Target, an AraC-family transcriptional regulator from Actinomycetes (possibly one domain): MRTLQRLFAEYAGISPAWMLRRLRLIEAAERVARGEEVRWAEVAAELGYSDQAHLSRDFTAAIGSTPTAYAAAQRPTGTSPLT

Starting antibody Fv, each chain numbered sequentially: VH: EVQLLESGGGLEQPGGSLRLSCVVSGFSLFLNPSNWVRQAPGKGLEWVAIIQGFIDEKYHADSVKGRFTISRDDSKNTLFLQMNNLRAEDTAVYYCTTPVQPSEDHPTSFWGQGTLVTVSS VL: DIVMTQSPLSLPVSPGEPASISCRSTQSLLSSGDNYLDWYLQKPGQSPQLLIYLSSKRASGVPDRFSGSGSGTYFTLKISRVEAEDFGVYYCVQKLHFRRTFGQGTKLEIK

Predicted starting complex, target first:
């Protein structure tokens, strides 16, 4: 398992604030994957995003899809893969 | 400076296997989602697979699902594509690319130069 | 899958003239106020390079003669004055979902 210390040593210039924000977005994604409802507006406010659009852009950068598309892809019943 | 270098392409028979590698410097694969994208000769771009950064989640195109597996080695900052049960339609130049979305930290997307896979009897 | 359709597939243009390329998706790419659509240029013998992300934002180092616009299911890339280095194949791609889908490509070529 990679440590924060290794990350800072290898990638000097990554701000601690950026790293913490990225880790919190990944935690939110893991909650969605476990089937939890995530209130994205609350997450945006907690993390200091100016609005949900900004959160959605950063989530997409971290995860690879928008929060809505990610949540839809995690559902096992009746909800398609998105097309 | 960011560099991506693909390798492992070559000529193979249908049903064979190849493993592609993409060595990345100046950019963390652990921190960012990464893709394989392919281009058949004279054709357009086709997405093949994505691996997420911190989370070990992987998605593959339907055309390769069950035959190809994306992976990475974080200690070597290297992305892989294991290609099994190769078919003629897998013939293409394979690119690795990251990040999937530009940001203020990375205001562009990086691509390797590609590695050619040819599947022919 | 979200199908991306580009038009035209071939665009002959003289240097100095404007060019316009369209991209249509089978599903809206708008999410939380942004359109998850990128434009790439692939020059002959080179890897693709990012031009525009989120439908209208220029990537680092891209000249302001390139502009992107559109929303929902219809998008346009414009080049106000084509230069010699602009010839190649242009692709749109949606990134709303992890399963990226590309348009077929538009070849910008010397008239």
């Amino acid at each position: 398992m990679r440590t924060l210390q290794r990350l800072f040593a290898e990638y000097a210039g990554i701000s601690p604030a950026w790293m913490l924000r990225r880790l919190r977005l990944i935690e939110a994604a893991e909650r969605v994957a476990r089937g939890e409802e995530v209130r994205w507006a609350e997450v945006a406010a907690e993390l200091g995003y100016s609005d949900q659009a900004h959160l959605s852009r950063d989530f997409t950068a971290a995860i690879g899809s928008t929060p809505t598309a990610y949540a839809a892809a995690q559902r096992p019943t009746g909800t398609s893969p998105l097309t | 400076e960011v560099q991506l270098l693909e390798s492992g392409g070559g000529l193979e028979q249908p049903g064979g296997s190849l493993r592609l590698s993409c060595v990345v410097s100046g950019f963390s694969l652990f921190l960012n989602p990464s893709n394989w994208v392919r281009q058949a000769p004279g054709k357009g771009l086709e997405w093949v697979a994505i691996i997420q950064g911190f989370i070990d989640e992987k998605y593959h195109a339907d055309s390769v699902k069950g035959r190809f597996t994306i992976s990475r080695d974080d200690s070597k900052n290297t992305l892989f594509l294991q290609m099994n049960n190769l078919r003629a339609e897998d013939t293409a130049v394979y690119y690795c690319t990251t990040p999937v979305q530009p940001s203020e930290d990375h205001p562009t997307s990086f691509w390797g130069q590609g590695t050619l896979v040819t599947v022919s009897s | 899958d979200i199908v991306m359709t580009q038009s035209p597939l071939s665009l002959p243009v003289s240097p100095g003239e404007p060019a316009s390329i369209s991209c249509r998706s089978t599903q809206s790419l708008l999410s939380s106020g942004d359109n998850y659509l990128d434009w790439y240029l692939q020059k002959p013998g080179q890897s693709p390079q990012l031009l525009i992300y989120l439908s209208s934002k220029r990537a680092s180092g891209v000249p302001d003669r390139f502009s992107g616009s559109g929303s929902g299911t219809y998008f346009t890339l414009k080049i106000s004055r084509v230069e010699a280095e602009d010839f190649g194949v242009y692709y749109c791609v949606q990134k709303l979902h992890f399963r990226r889908t590309f348009g077929q490509g538009t070849k910008l070529e010397i008239k």

The site was mostly helical. The heavy chain met the target's Trp18, Met19, Ile26, Ile63 and Tyr70, while the light chain lay along Ser56, Arg57 and the Gly64–Thr66 loop. All structures and binding effects here are computed predictions and may be mistaken.

## Mutant 1

With phenylalanine in place of heavy Ser28, isoleucine in place of heavy Phe30 and leucine in place of heavy Ile55, this mutant was expected to be a stronger binder and became the best design so far. Positions 28 and 30 lost touch with target Tyr11 and Leu7. Leu55 kept target Ile26 and Glu30 and added Ile63 and Tyr70, a possible source of the gain.

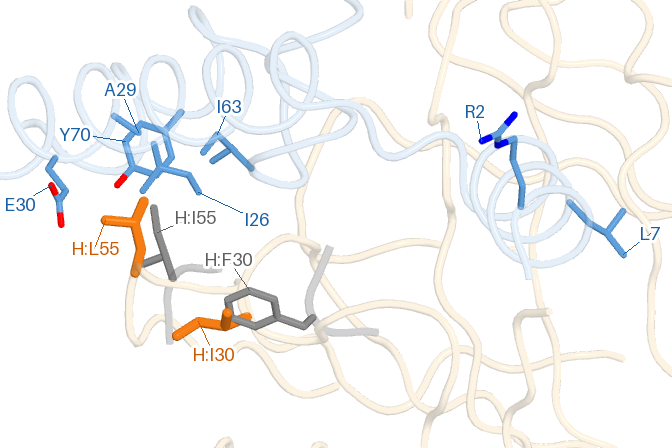
Leucine in place of heavy Ile55 and isoleucine in place of heavy Phe30, with target Leu7, Ile26 and Tyr70 (old side chains gray, new orange, target blue). In every panel, a dashed line is a polar contact in that particular model; the text follows the consensus of the predictions, so the two can differ.

## Mutant 2

Phenylalanine in place of heavy Leu31 left predicted binding about the same and was not kept. Both residues lay against target Trp18 and Met19 and made a backbone hydrogen bond to Arg22.

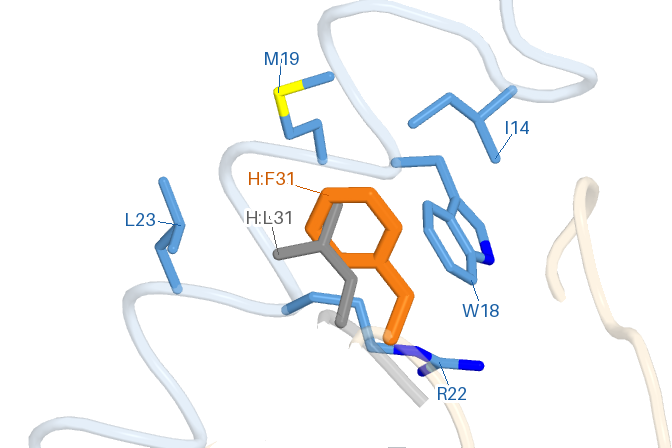
Phenylalanine in place of heavy Leu31, with target Trp18, Met19 and Arg22.

## Mutant 3

Valine in place of heavy Glu57, tryptophan in place of light Tyr36 and leucine in place of light Phe98 gave what was expected to be a weaker binder. Valine could not replace glutamate's hydrogen bonds to target Tyr70 and Gln74, and tryptophan lost those to the Ser56 and Arg57 backbone. Either loss may have mattered.

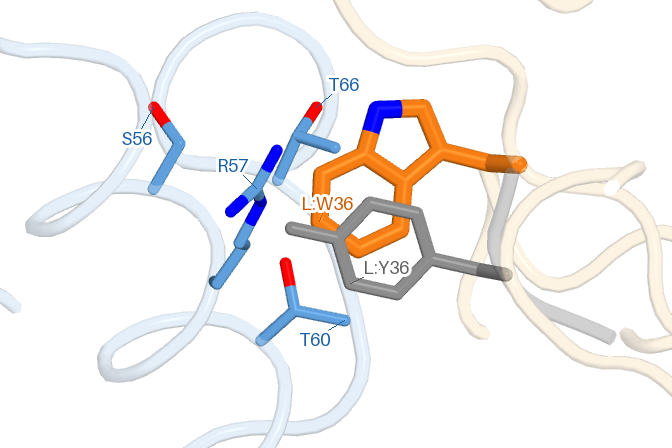
Tryptophan in place of light Tyr36, with target Ser56, Arg57 and Thr60.

## Mutant 4

Valine in place of heavy Pro99 was expected to make a stronger binder and was carried forward. Neither residue steadily touched the target, so contacts did not explain the gain. Removing proline's backbone constraint may have helped CDR-H3.

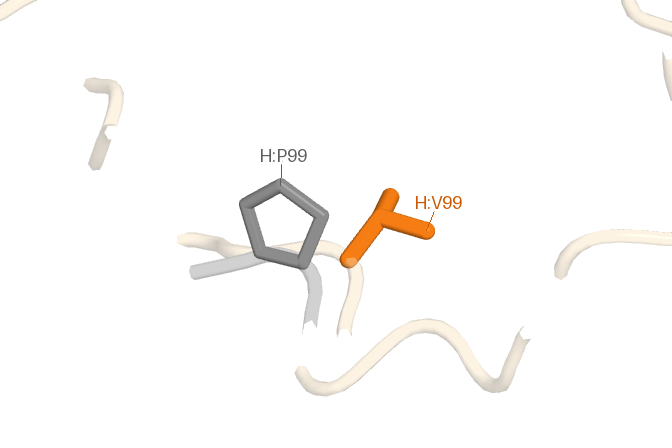
Valine in place of heavy Pro99, with no target residue close enough to draw.

## Mutant 5

Arginine in place of heavy Phe28, threonine in place of heavy Ile50 and proline in place of heavy Leu55 yielded a much weaker predicted binder. The complex could not be modelled reliably. Only Leu55 had steadily touched the target, and proline there may have distorted CDR-H2.

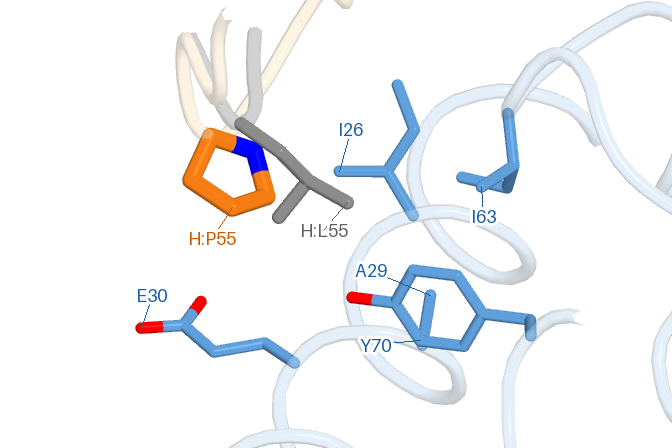
Proline in place of heavy Leu55, with target Ile26, Glu30 and Tyr70.

## Mutant 6

Asparagine in place of heavy Leu55, tyrosine in place of light Ser32 and leucine in place of light Phe98 were expected to make little difference and were not retained. Asn55 gave up most of leucine's packing, and Leu98 lost target Ile63 and Ser65. Tyr32 settled against target Gln52, Ala53 and Ser56, and heavy Phe54 gained contacts, perhaps compensating.

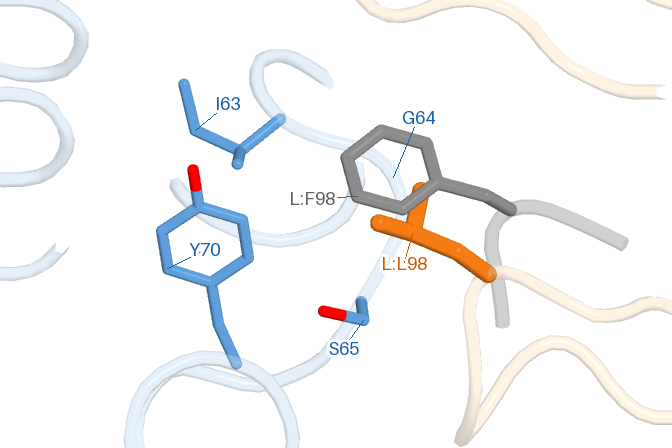
Leucine in place of light Phe98, with target Ile63, Gly64 and Tyr70.

## Mutant 7

Glutamate in place of heavy Asn32, serine in place of heavy Pro33 and tyrosine in place of light Ser32 were expected to produce a far weaker binder. Glu32 formed a salt bridge with target Arg22, but Ser33 traded proline's packing on Ala62, Ile63 and Gly64 for hydrogen bonds to the target backbone. These may have been poor substitutes for the ring's fit.

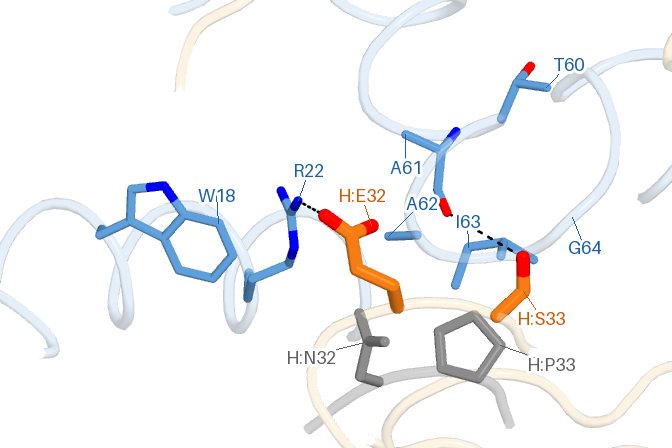
Serine in place of heavy Pro33 and glutamate in place of heavy Asn32, with target Arg22, Ala62 and Ile63.

## Mutant 8

Combining phenylalanine in place of heavy Leu31, leucine in place of heavy Phe54 and glutamine in place of light His97 gave a stronger predicted binder, now the best design so far. Phe31 extended its packing beyond target Trp18 and Met19 to Arg22 and Leu23. Leu54 kept target Ile26, while Gln97 only grazed Ala69. Phe31 alone had been neutral earlier, so the gain probably depended on other mutations.

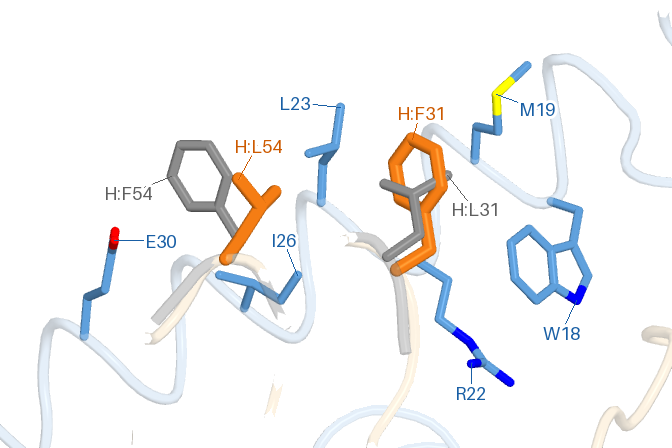
Phenylalanine in place of heavy Leu31 and leucine in place of heavy Phe54, with target Trp18, Leu23 and Ile26.

## Mutant 9

With leucine in place of heavy Gln101, arginine in place of light Lys95 and leucine in place of light Phe98, a much weaker binder was expected. Leu101 added target Ala61, Arg95 stayed peripheral, and Leu98 lost Ile63. Heavy Phe27 also slipped off target Ile14 and Trp18, possibly loosening that hydrophobic patch.

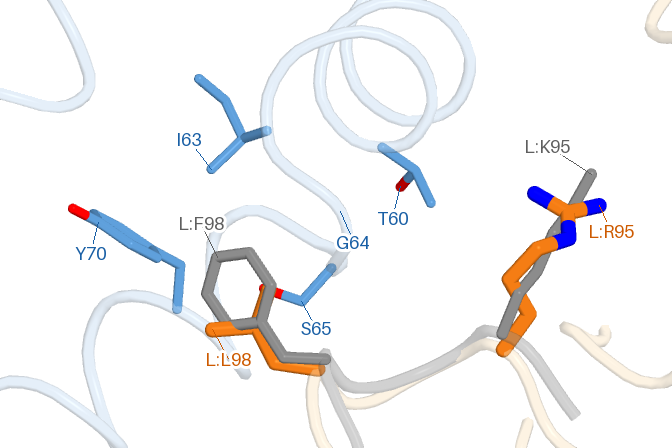
Leucine in place of light Phe98 and arginine in place of light Lys95, with target Ile63, Gly64 and Ser65.

## Mutant 10

Alanine in place of heavy Pro33, lysine in place of heavy Glu57 and alanine in place of light Ser32 made a far weaker predicted binder. Position 33 again exchanged packing for backbone hydrogen bonds. Lys57 lost target Tyr70 and Gln74, and Ala32 could not hydrogen-bond to Ser56.

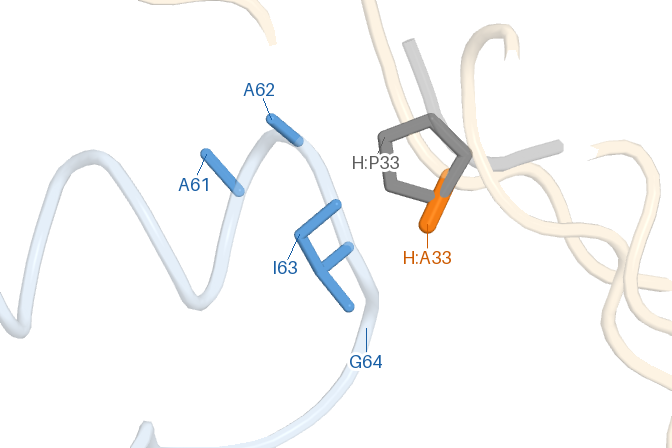
Alanine in place of heavy Pro33, with target Ala61, Ala62 and Ile63.

## Mutant 11

Tyrosine in place of light Ser31, glutamine in place of light Phe98 and valine in place of light Arg100 were expected to give a much weaker binder. Tyr31 gained packing and hydrogen bonds around target Thr68. However, Gln98 held only Ser65, and Val100 lost arginine's hydrogen bond to the Gly64 backbone. The losses apparently outweighed the gains.

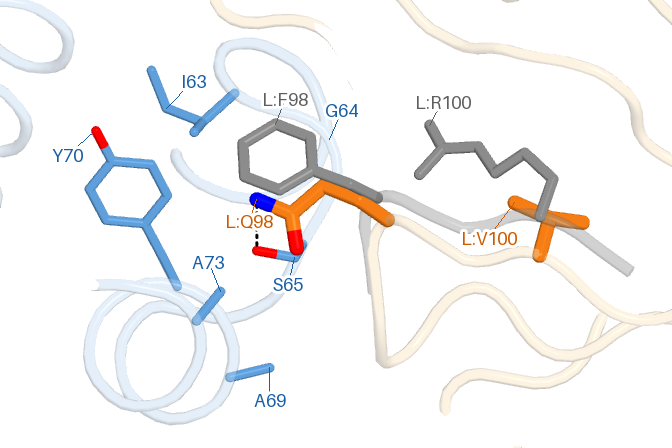
Glutamine in place of light Phe98 and valine in place of light Arg100, with target Gly64, Ser65 and Tyr70.

## Mutant 12

Glycine in place of heavy Leu54, valine in place of heavy Leu55 and phenylalanine in place of heavy Ser103 also gave a far weaker predicted binder. Phe103 reached target Trp18, but the smaller residues largely uncovered Ile26, and heavy Glu57 lost Tyr70. Shrinking both neighbours probably left too little hydrophobic cover.

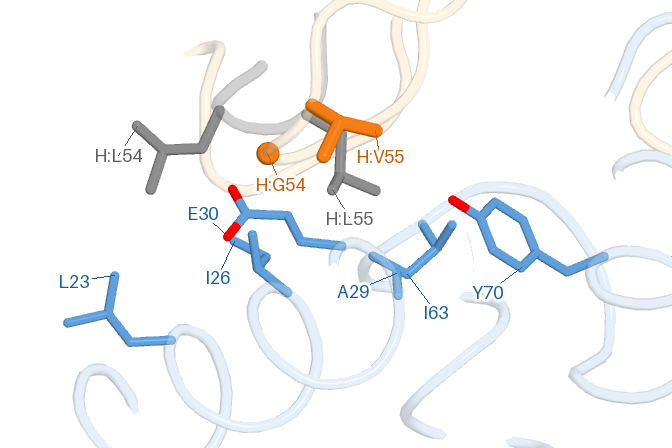
Glycine in place of heavy Leu54 and valine in place of heavy Leu55, with target Ile26, Glu30 and Ile63.

## Mutant 13

On its own, leucine in place of heavy Gln101 was expected to be a weaker binder. It kept the backbone hydrogen bond to target Trp18 and added Ala61, but heavy Phe27 again left Trp18. This mutation likely explained part of mutant 9's decline.

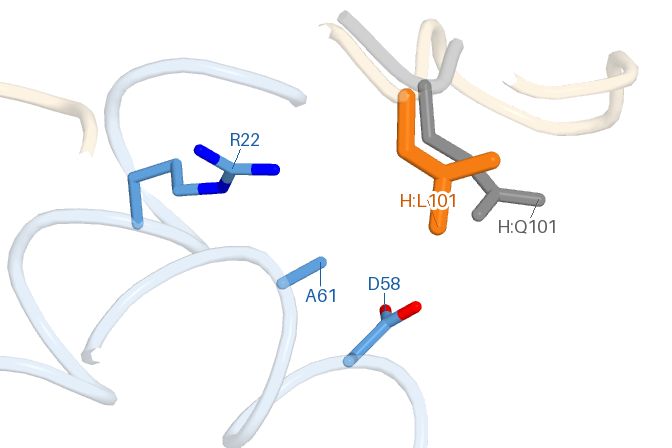
Leucine in place of heavy Gln101, with target Arg22, Asp58 and Ala61.

## Mutant 14

Alanine in place of light Ser32 left predicted binding essentially unchanged and was not adopted. The lost hydrogen bond to target Ser56 thus seemed dispensable, pointing to the heavy mutations as mutant 10's problem.

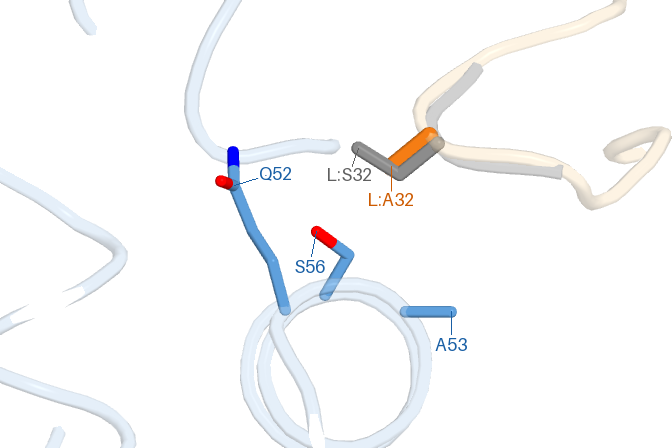
Alanine in place of light Ser32, with target Gln52, Ala53 and Ser56.

## Mutant 15

A mutant with phenylalanine in place of heavy Tyr59 was expected to be a weaker binder. Tyrosine had only brushed target Ala73 and Gln74, and phenylalanine made no steady contact. The hydroxyl may have helped near Gln74, though the contacts explained little.

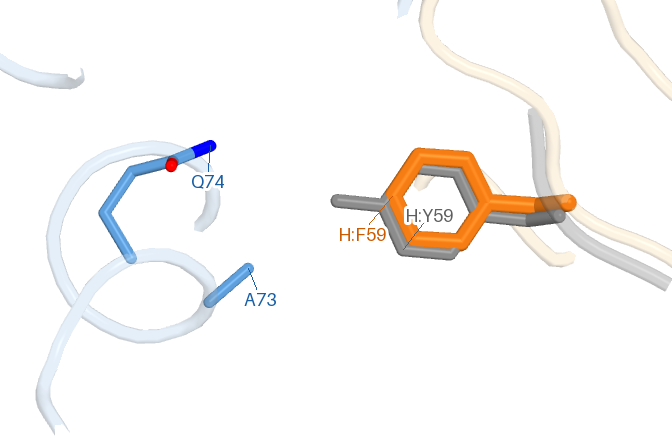
Phenylalanine in place of heavy Tyr59, with target Ala73 and Gln74.

## Final design

Mutant 8 was best overall and was expected to be a far stronger binder than the start. It carried heavy Phe28, Ile30, Phe31, Leu54, Leu55 and Val99, plus light Gln97.

Final sequence: VH: EVQLLESGGGLEQPGGSLRLSCVVSGFFLIFNPSNWVRQAPGKGLEWVAIIQGLLDEKYHADSVKGRFTISRDDSKNTLFLQMNNLRAEDTAVYYCTTVVQPSEDHPTSFWGQGTLVTVSS VL: DIVMTQSPLSLPVSPGEPASISCRSTQSLLSSGDNYLDWYLQKPGQSPQLLIYLSSKRASGVPDRFSGSGSGTYFTLKISRVEAEDFGVYYCVQKLQFRRTFGQGTKLEIK

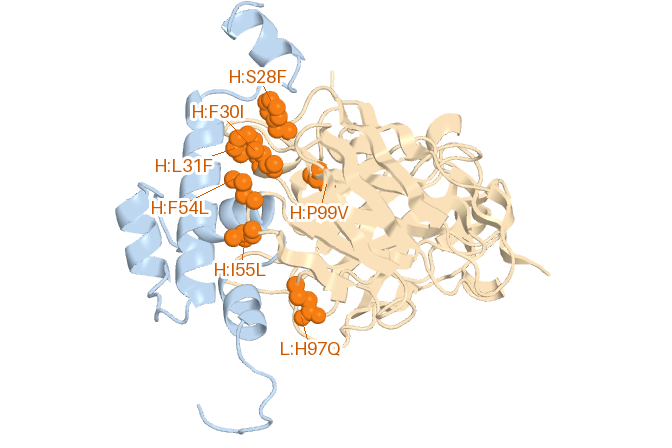
The final complex, with target pale blue, binder pale orange and mutated side chains as orange spheres.

The predictions favored hydrophobic heavy residues over the target's nonpolar patches: Phe27 and Phe31 on Trp18, Leu54 and Leu55 on Ile26, and Pro33 on Ala62–Gly64, with light Phe98 beside Ile63. Polar partners completed the interface: heavy Glu57 for target Tyr70 and Gln74, light Asp34 and Tyr36 for Arg57, and light Arg100 for the Gly64 backbone. Light position 32 appeared tolerant.

Single mutations supported valine at heavy 99 and argued against replacing heavy Gln101 with leucine or Tyr59 with phenylalanine. Less certainly, combined mutations argued against replacing heavy Pro33, heavy Glu57 or light Arg100, putting proline at heavy 55, or shrinking heavy 54 and 55 together.